# Editing a minibinder against a Pseudoalteromonas ABM domain-containing protein

How do you grip a surface where acids and amides sit among small hydrophobic patches? Polar groups need partners to replace the water they lose, while nonpolar ones need a close fit. That was the problem facing an 85-residue minibinder on the helices and loops of this Pseudoalteromonas ABM domain-containing protein.

Target: MSTNYVEIATFKLANGVTEADFLEQNEHFMAYIKAQPGLLYRSVSKHADSGVYTDLVYWNTLDDAKRVQAAFEHEPVCQQFAALIDKDSLSLALTEVVAQTPCSE

Starting binder: QRKLSIEELASTIATYVYVAMKRKPSKEAAREAVREELEKIAKEDPEIARELARRLKEMLEYLENNGLEGFKSISELARFAARQN

Modelled complex:
Amino acid sequence: MSTNYVEIATFKLANGVTEADFLEQNEHFMAYIKAQPGLLYRSVSKHADSGVYTDLVYWNTLDDAKRVQAAFEHEPVCQQFAALIDKDSLSLALTEVVAQTPCSE
Amino acid sequence: QRKLSIEELASTIATYVYVAMKRKPSKEAAREAVREELEKIAKEDPEIARELARRLKEMLEYLENNGLEGFKSISELARFAARQN
Repeated sequence: MSTNYVEIATFKLANGVTEADFLEQNEHFMAYIKAQPGLLYRSVSKHADSGVYTDLVYWNTLDDAKRVQAAFEHEPVCQQFAALIDKDSLSLALTEVVAQTPCSE
Repeated sequence: QRKLSIEELASTIATYVYVAMKRKPSKEAAREAVREELEKIAKEDPEIARELARRLKEMLEYLENNGLEGFKSISELARFAARQN
């Protein structure tokens, strides 16, 4: 099978941005990303004590992941989602999946 | 690749304005955010930047008089900025 990739982002919200603001924009971004070719799975989780969010996105191929990364330069929903993130707190990695369990049905 | 509509551009700028005002609640912050984005757009398409400036003038005037008080969410401000009324 093709080599899958996982995009891993950790971040805090921009100063003054509430979780309610973030979750509202996340719903718009979720609708966008669900429609993208090659999306396998996405989840956003929060570390309870630190307020750090982790956004995990699994992609079918590297090209699928890179295409959506490039969309952040021009797609309004991507730009609006990214605006809520404290850019100084952002850690972003795109890594090759070398082992994983199958998705349950 | 695809061309963005005036409405899409206005919505994105409104989102940036909302975040800027949450960080520093002032009309100067809103104006700076709009100016910065219009300058970027004008490098690519000056005519669209002029239309956006006209469209966003109502939003800026509203924010000057009311701050963010009239908006419950980012989506409300973005929808206001994107309308042609």

All structures and binding changes here were computed, and none was measured. Each round was compared with the current lead, initially the starting binder. Edits are always to the binder.

## Round 1: Y18H and I74L

Y18 in helix 1 hydrogen-bonded to target D21, while I74 in helix 4 packed against target D21, Q25 and L84. With both edits, what we saw was much looser predicted binding. No reliable pose emerged. Histidine may have been too short to reach D21, though leucine's different branching could also have mattered.

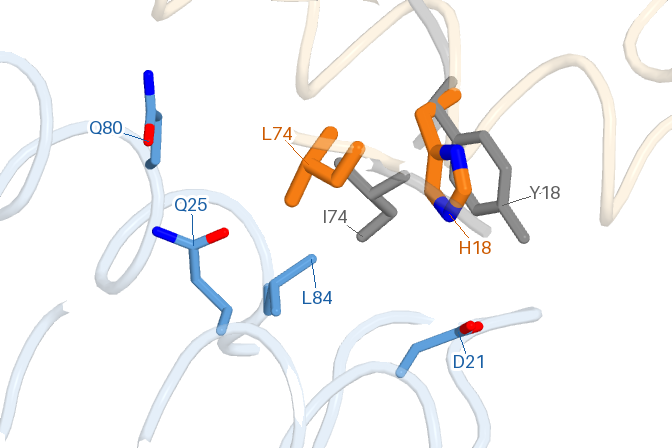
Y18H and I74L near target D21, Q25 and L84, with old side chains gray, new ones orange and target residues blue. In every panel, a dashed line is a polar contact in that particular model; only those that persist from model to model count as bonds in the text.

## Round 2: T12I and E61L

T12 in helix 1 touched target Q79 and hydrogen-bonded to Q80; E61 in helix 3 had no consistent target contact. When these edits were introduced, predicted binding was greatly weakened. I12 packed on target P76 and Q79, and binder S11 and T15 took over bonding to Q80. Binder Y18 lost its packing against target D21, but the cause of the drop was unclear.

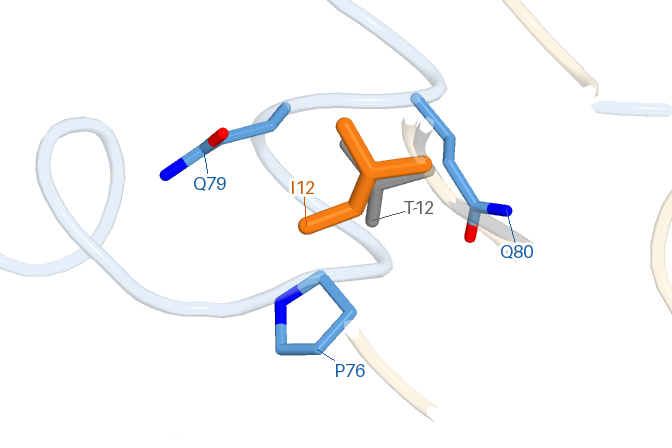
T12I beside target P76, Q79 and Q80.

## Round 3: R2K, L4V and R23W

In the binder's opening loop, R2 formed a salt bridge with target E75 and L4 rested on P76. R23 in helix 1 grazed target A14 and N15. On the matter of these edits, modelled binding suffered badly. The placement was uncertain; shortening both loop residues may have loosened their hold.

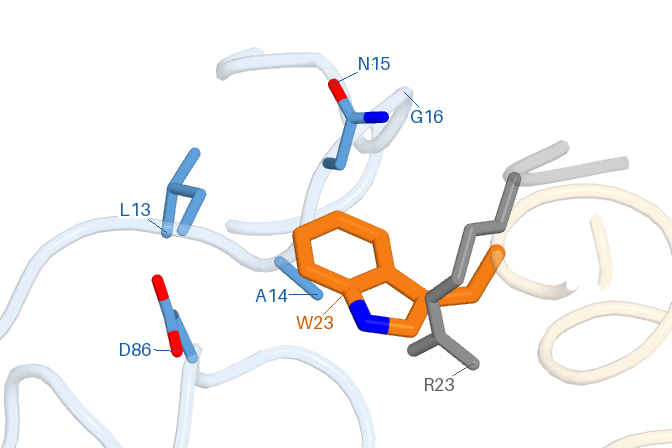
R23W, overlaid on the lead's pose, near target A14, N15 and G16.

## Round 4: R2A, V19A and R23Q

Binder R2 paired with target E75, V19 in helix 1 packed against V17, and R23 skimmed A14 and N15. It seemed that these edits left predicted affinity far lower. There was no trustworthy pose, but alanines would plausibly sacrifice both the salt bridge and the hydrophobic contact.

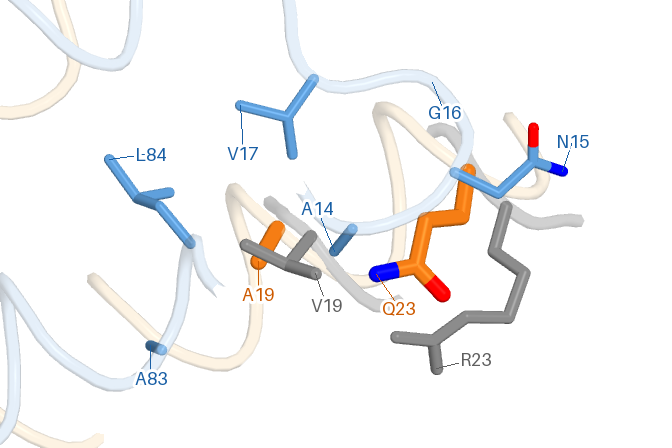
V19A and R23Q near target A14, N15 and V17.

## Round 5: T12S and R23M

Binder T12 met target Q79 and Q80, while R23 lay at the edge of A14 and N15. The short version: likely much worse binding. The complex could not be modelled with confidence. Serine kept the hydroxyl but dropped a methyl, perhaps costing packing, although R23M could equally have been responsible.

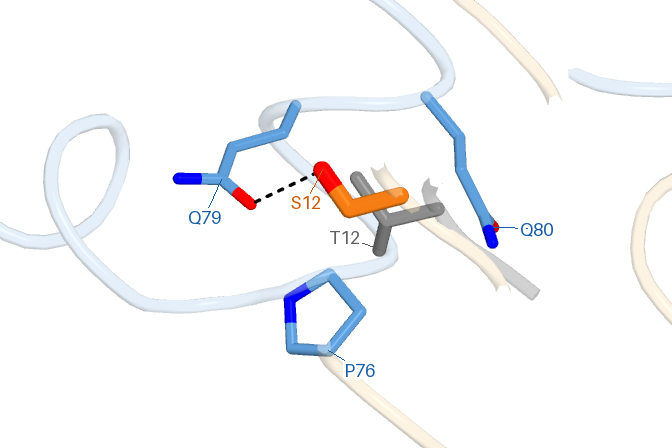
T12S beside target P76, Q79 and Q80.

## Round 6: T12I and E58S

Binder T12 again began against target Q79 and Q80, and E58 in helix 3 made no lasting target contact. With this pair, we saw far looser predicted binding. I12 reached target P76 and Q79, while binder S11 and T15 bonded to Q80. Those contacts did not explain the loss; altering helix 3 may have affected the binder's own fold.

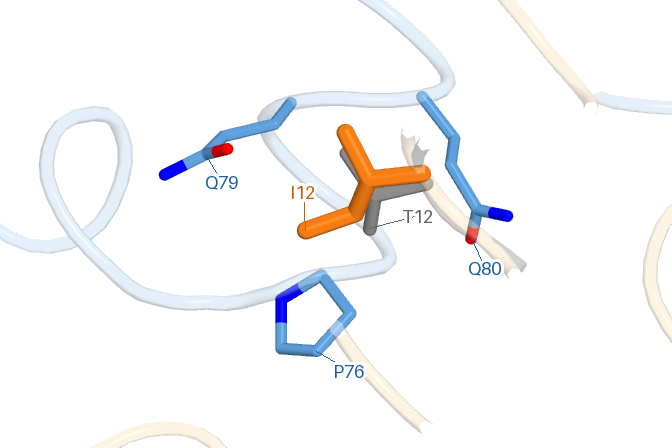
T12I with target P76, Q79 and Q80.

## Round 7: L4F and S73V

Binder L4 lay on target P76, and the loop residue S73 hydrogen-bonded to target E24. When both were replaced, computed binding was sharply weakened. No dependable pose resulted. Valine could not supply serine's hydrogen bond, and phenylalanine may have crowded the proline.

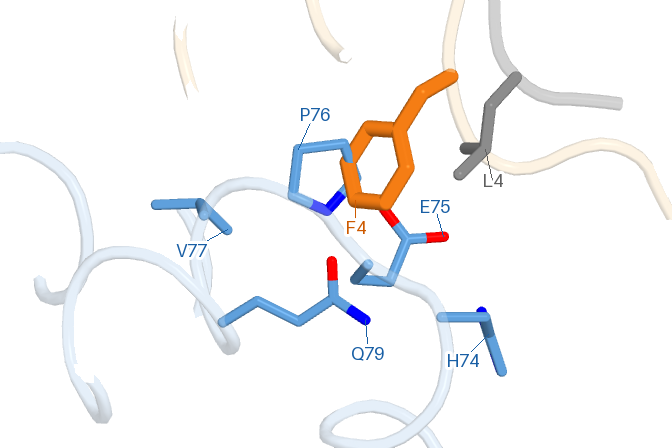
L4F, overlaid on the lead's pose, near target H74, E75 and P76.

## Round 8: E8I, K22G and I74V

In helix 1, E8 packed on target P76 and K22 on G16; binder I74 covered D21, Q25 and L84. As for this trio, predicted binding suffered heavily. The pose was unresolved. Glycine removed a contacting side chain and might also have destabilized the helix.

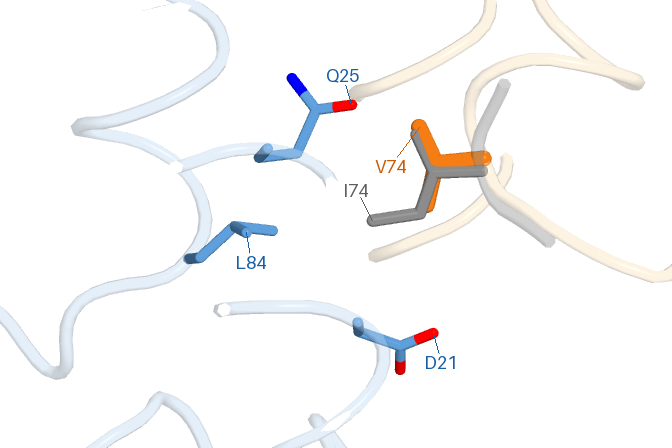
I74V, overlaid on the lead's pose, near target D21, Q25 and L84.

## Round 9: T12I, Y16E and I74P

Binder T12 contacted target Q79 and Q80, Y16 in helix 1 packed on A83, and I74 touched D21, Q25 and L84. It seemed that these edits left predicted affinity higher, and this variant became the current lead.

I12 packed on target P76 and Q79, E16 only brushed A83, and P74 kept D21 and L84 but left Q25. Binder S11 and T15 bonded to target Q80, and V19 gained L84. Proline often suits the start of a helix, so it may have steadied helix 4. T12I had made the same contacts in two unsuccessful rounds, suggesting that its companions mattered, though no edit was isolated.

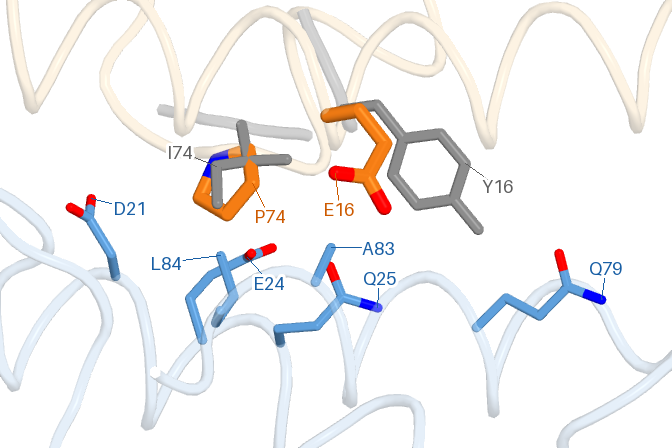
I74P and Y16E near target D21, Q25, A83 and L84.

## Round 10: E8D, K72I and P74Y

Binder E8 touched target P76, the loop residue K72 grazed D21, and P74 packed on D21 and L84. In short, binding was predicted to be far worse. With no credible pose to inspect, one guess was that tyrosine was too bulky for proline's spot.

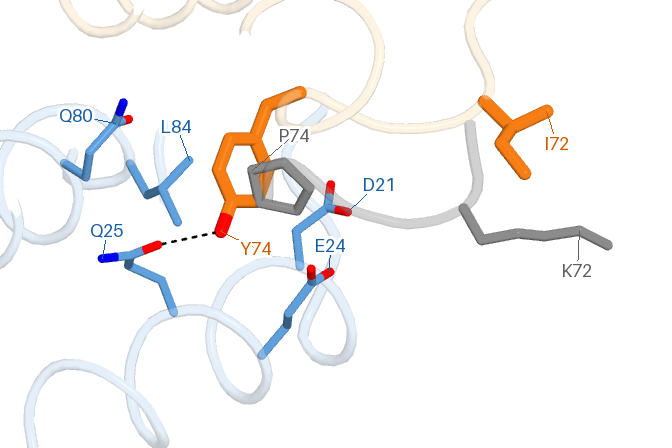
P74Y and K72I near target D21, E24 and L84.

## Round 11: I12V and E16M

Binder I12 packed on target P76 and Q79, while E16 made only glancing contact with A83. With these edits, we saw tighter predicted binding, and both were carried into the current lead.

V12 kept target P76 and Q79 and added Q80, to which binder S11 gained another hydrogen bond. M16 still only skimmed A83. Valine, shaped like the original threonine but nonpolar, may have let Q80 settle closer, while methionine removed a charge near a nonpolar patch. Either could have helped.

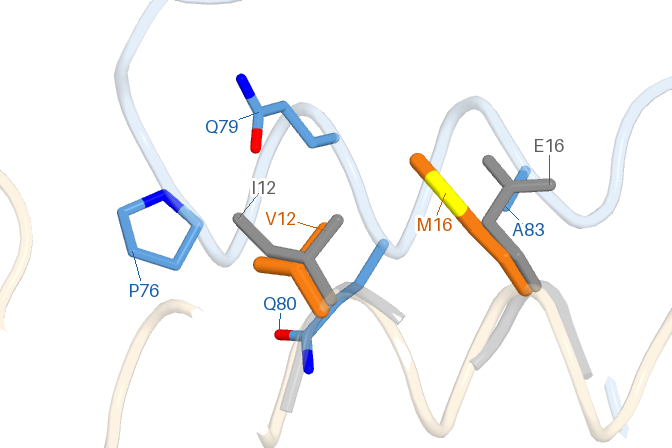
I12V and E16M beside target P76, Q79, Q80 and A83.

## Round 12: E8L, K22E and P74I

Binder E8 lay on target P76 and P74 on D21; K22 touched G16 and now formed a salt bridge with D21. When these edits entered the current lead, modelled binding was severely weakened. No convincing pose appeared. Charge reversal beside D21 was a plausible cause, as was losing the proline.

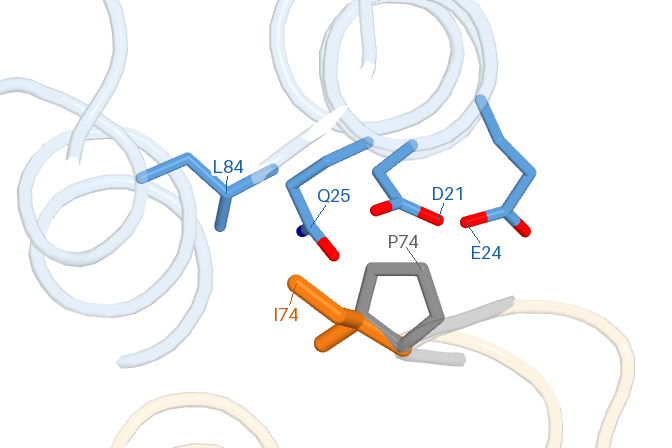
P74I, overlaid on the lead's pose, near target D21, E24 and L84.

## Round 13: K22E and K72R

Binder K22 bridged to target D21, which K72 only brushed. For this pair, predicted binding suffered greatly. The pose was again uncertain. Since K72R preserved its charge, repulsion between binder E22 and target D21 seemed the likelier explanation.

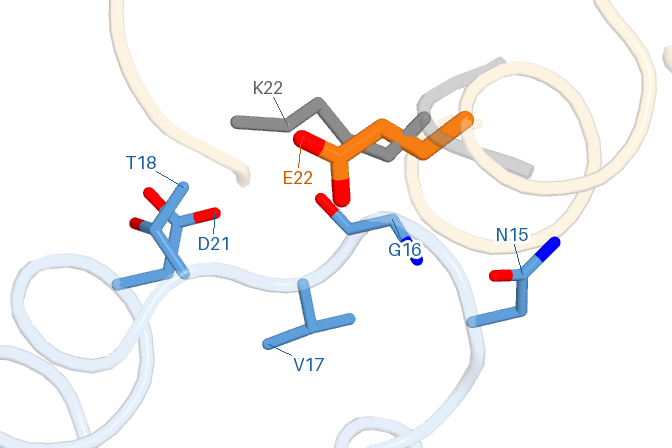
K22E near target G16, T18 and D21.

## Round 14: R2E, V12A and V19F

Binder R2 paired with target E75, V12 packed on P76, Q79 and Q80, and V19 sat against V17 and L84. These edits appeared to leave computed affinity much lower. No reliable complex was obtained. Repulsion from E75, lost packing at binder position 12 and crowding at 19 were all possible.

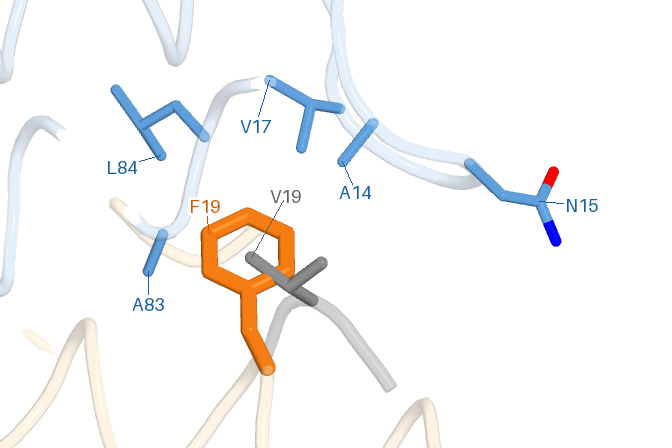
V19F near target V17, A83 and L84.

## Round 15: Q1M and S11G

Q1 at the binder's tip packed on target H74, and S11 in helix 1 made backbone and side-chain hydrogen bonds with Q80. The short version: likely worse binding. M1 had no stable contact, and G11 kept only the backbone bond. That suggested a role for the serine hydroxyl, though losing H74 may also have counted.

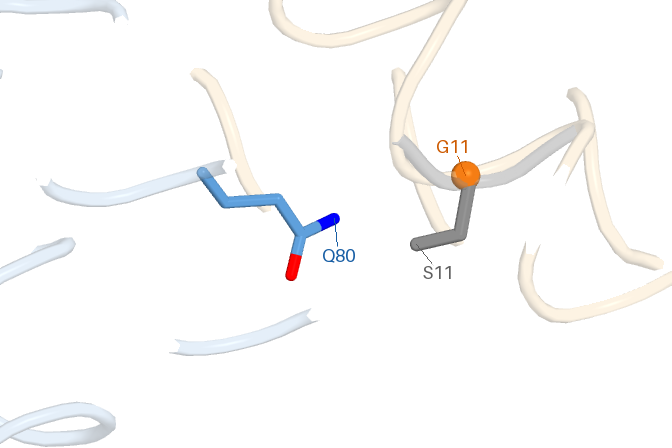
S11G beside target Q80.

## Round 16: L4V, E8D and S11D

Binder L4 and E8 both packed on target P76, and S11 bonded to Q80. With all three changed, we saw much looser predicted binding. The placement was unreliable. Shorter side chains may have uncovered P76, and aspartate could not donate a hydrogen bond as serine did.

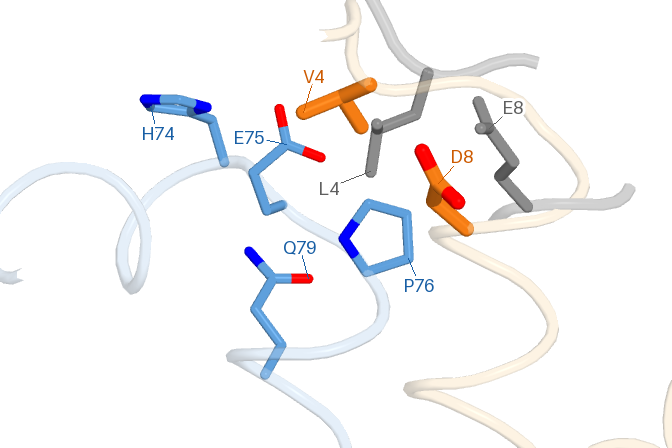
L4V and E8D, overlaid on the lead's pose, near target E75, P76 and Q79.

## Round 17: Y18F and V19I

Binder Y18 hydrogen-bonded to and packed on target D21, while V19 met V17 and L84. When these conservative edits were introduced, predicted binding was greatly weakened. No firm pose emerged. Phenylalanine, like histidine earlier, lacked the hydroxyl that probably held D21, but isoleucine's extra carbon might also have fitted poorly.

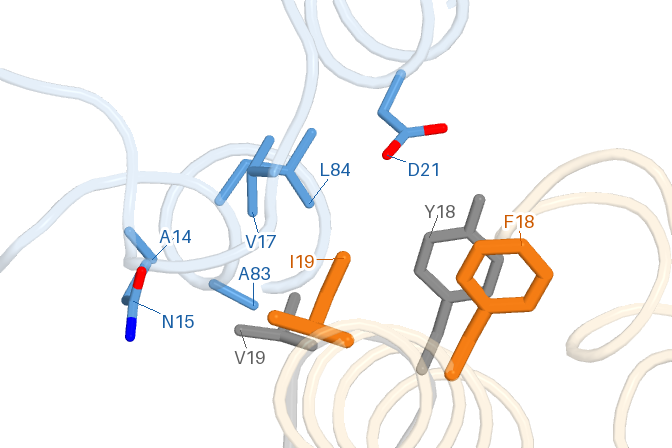
Y18F and V19I near target V17, D21 and L84.

## Round 18: R2K and S75Q

Binder R2 bridged to target E75, and S75 in helix 4 hydrogen-bonded to E24 and H28. On these edits, the prediction was that binding suffered badly.

K2 merely grazed target H74 and E75. Q75 bonded to target Q25 and packed on Q25 and H28, while binder S73 traded packing on E24 for a hydrogen bond. The side-chain bond from binder S11 to target Q80 vanished, as did the salt bridge from binder K22 to target D21. The longer glutamine may have displaced the binder, and lysine apparently could not stand in for arginine.

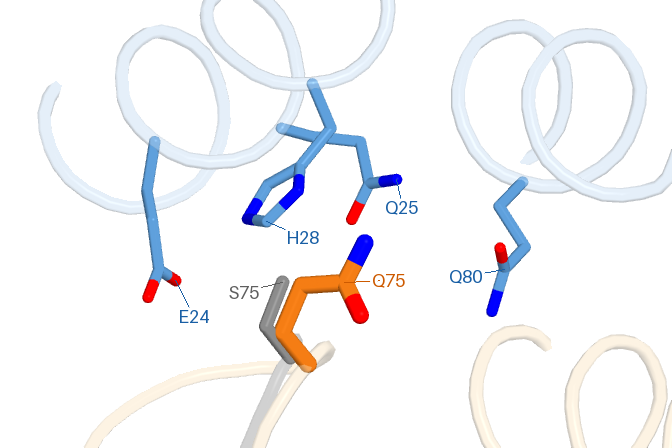
S75Q beside target E24, Q25 and H28.

## Round 19: V19Y and R23T

Binder V19 packed on target V17 and L84, and R23 on N15. It seemed that this pair left predicted affinity far lower. The pose was doubtful. Every variant altering position 19, whether larger or smaller, had fared badly, hinting at a close fit, but each carried other edits.

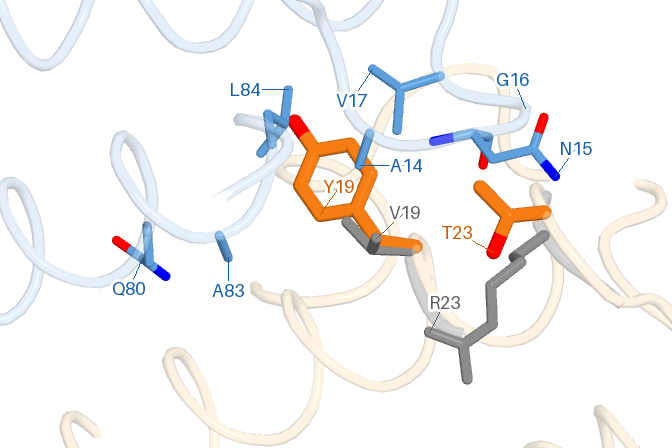
V19Y and R23T, overlaid on the lead's pose, near target N15, V17 and L84.

## What this target wants from a binder

The best design came from round 11 and carried T12V, Y16M and I74P. Its interface was confidently modelled, and its predicted binding was far better than the starting binder's.

Final binder: QRKLSIEELASVIATMVYVAMKRKPSKEAAREAVREELEKIAKEDPEIARELARRLKEMLEYLENNGLEGFKSPSELARFAARQN

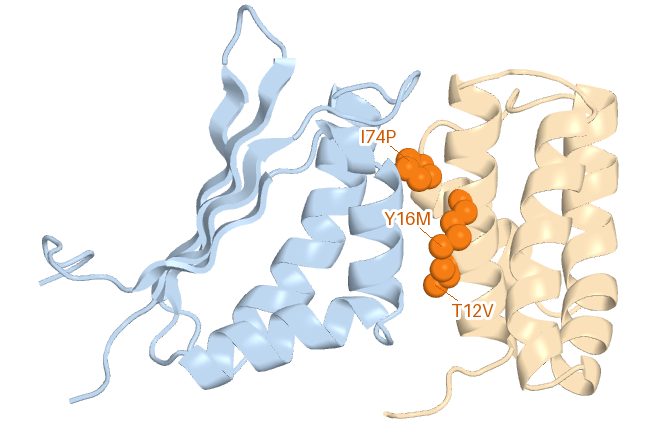
The final complex, with the target pale blue, the binder pale orange and side chains that differ from the start as orange spheres.

The predictions favored a compact nonpolar residue at binder position 12, against target P76, Q79 and Q80, with the hydroxyl-bearing S11 and T15 bonding to Q80. They also favored keeping binder V19 against target V17 and L84, and binder L4 and E8 long enough to cover target P76. Methionine was accommodated at binder position 16 despite little contact.

Around the target's acids, the favored partners were binder R2 for E75, binder Y18 and K22 for D21, and the small S75 for E24 and H28. Proline at binder position 74 packed beside D21.

The predictions argued against acids facing acids, removing hydrogen-bonding hydroxyls at binder positions 11 and 18, and adding bulk at 19, 74 or 75. Because every round combined edits, these preferences remain inferences about individual positions.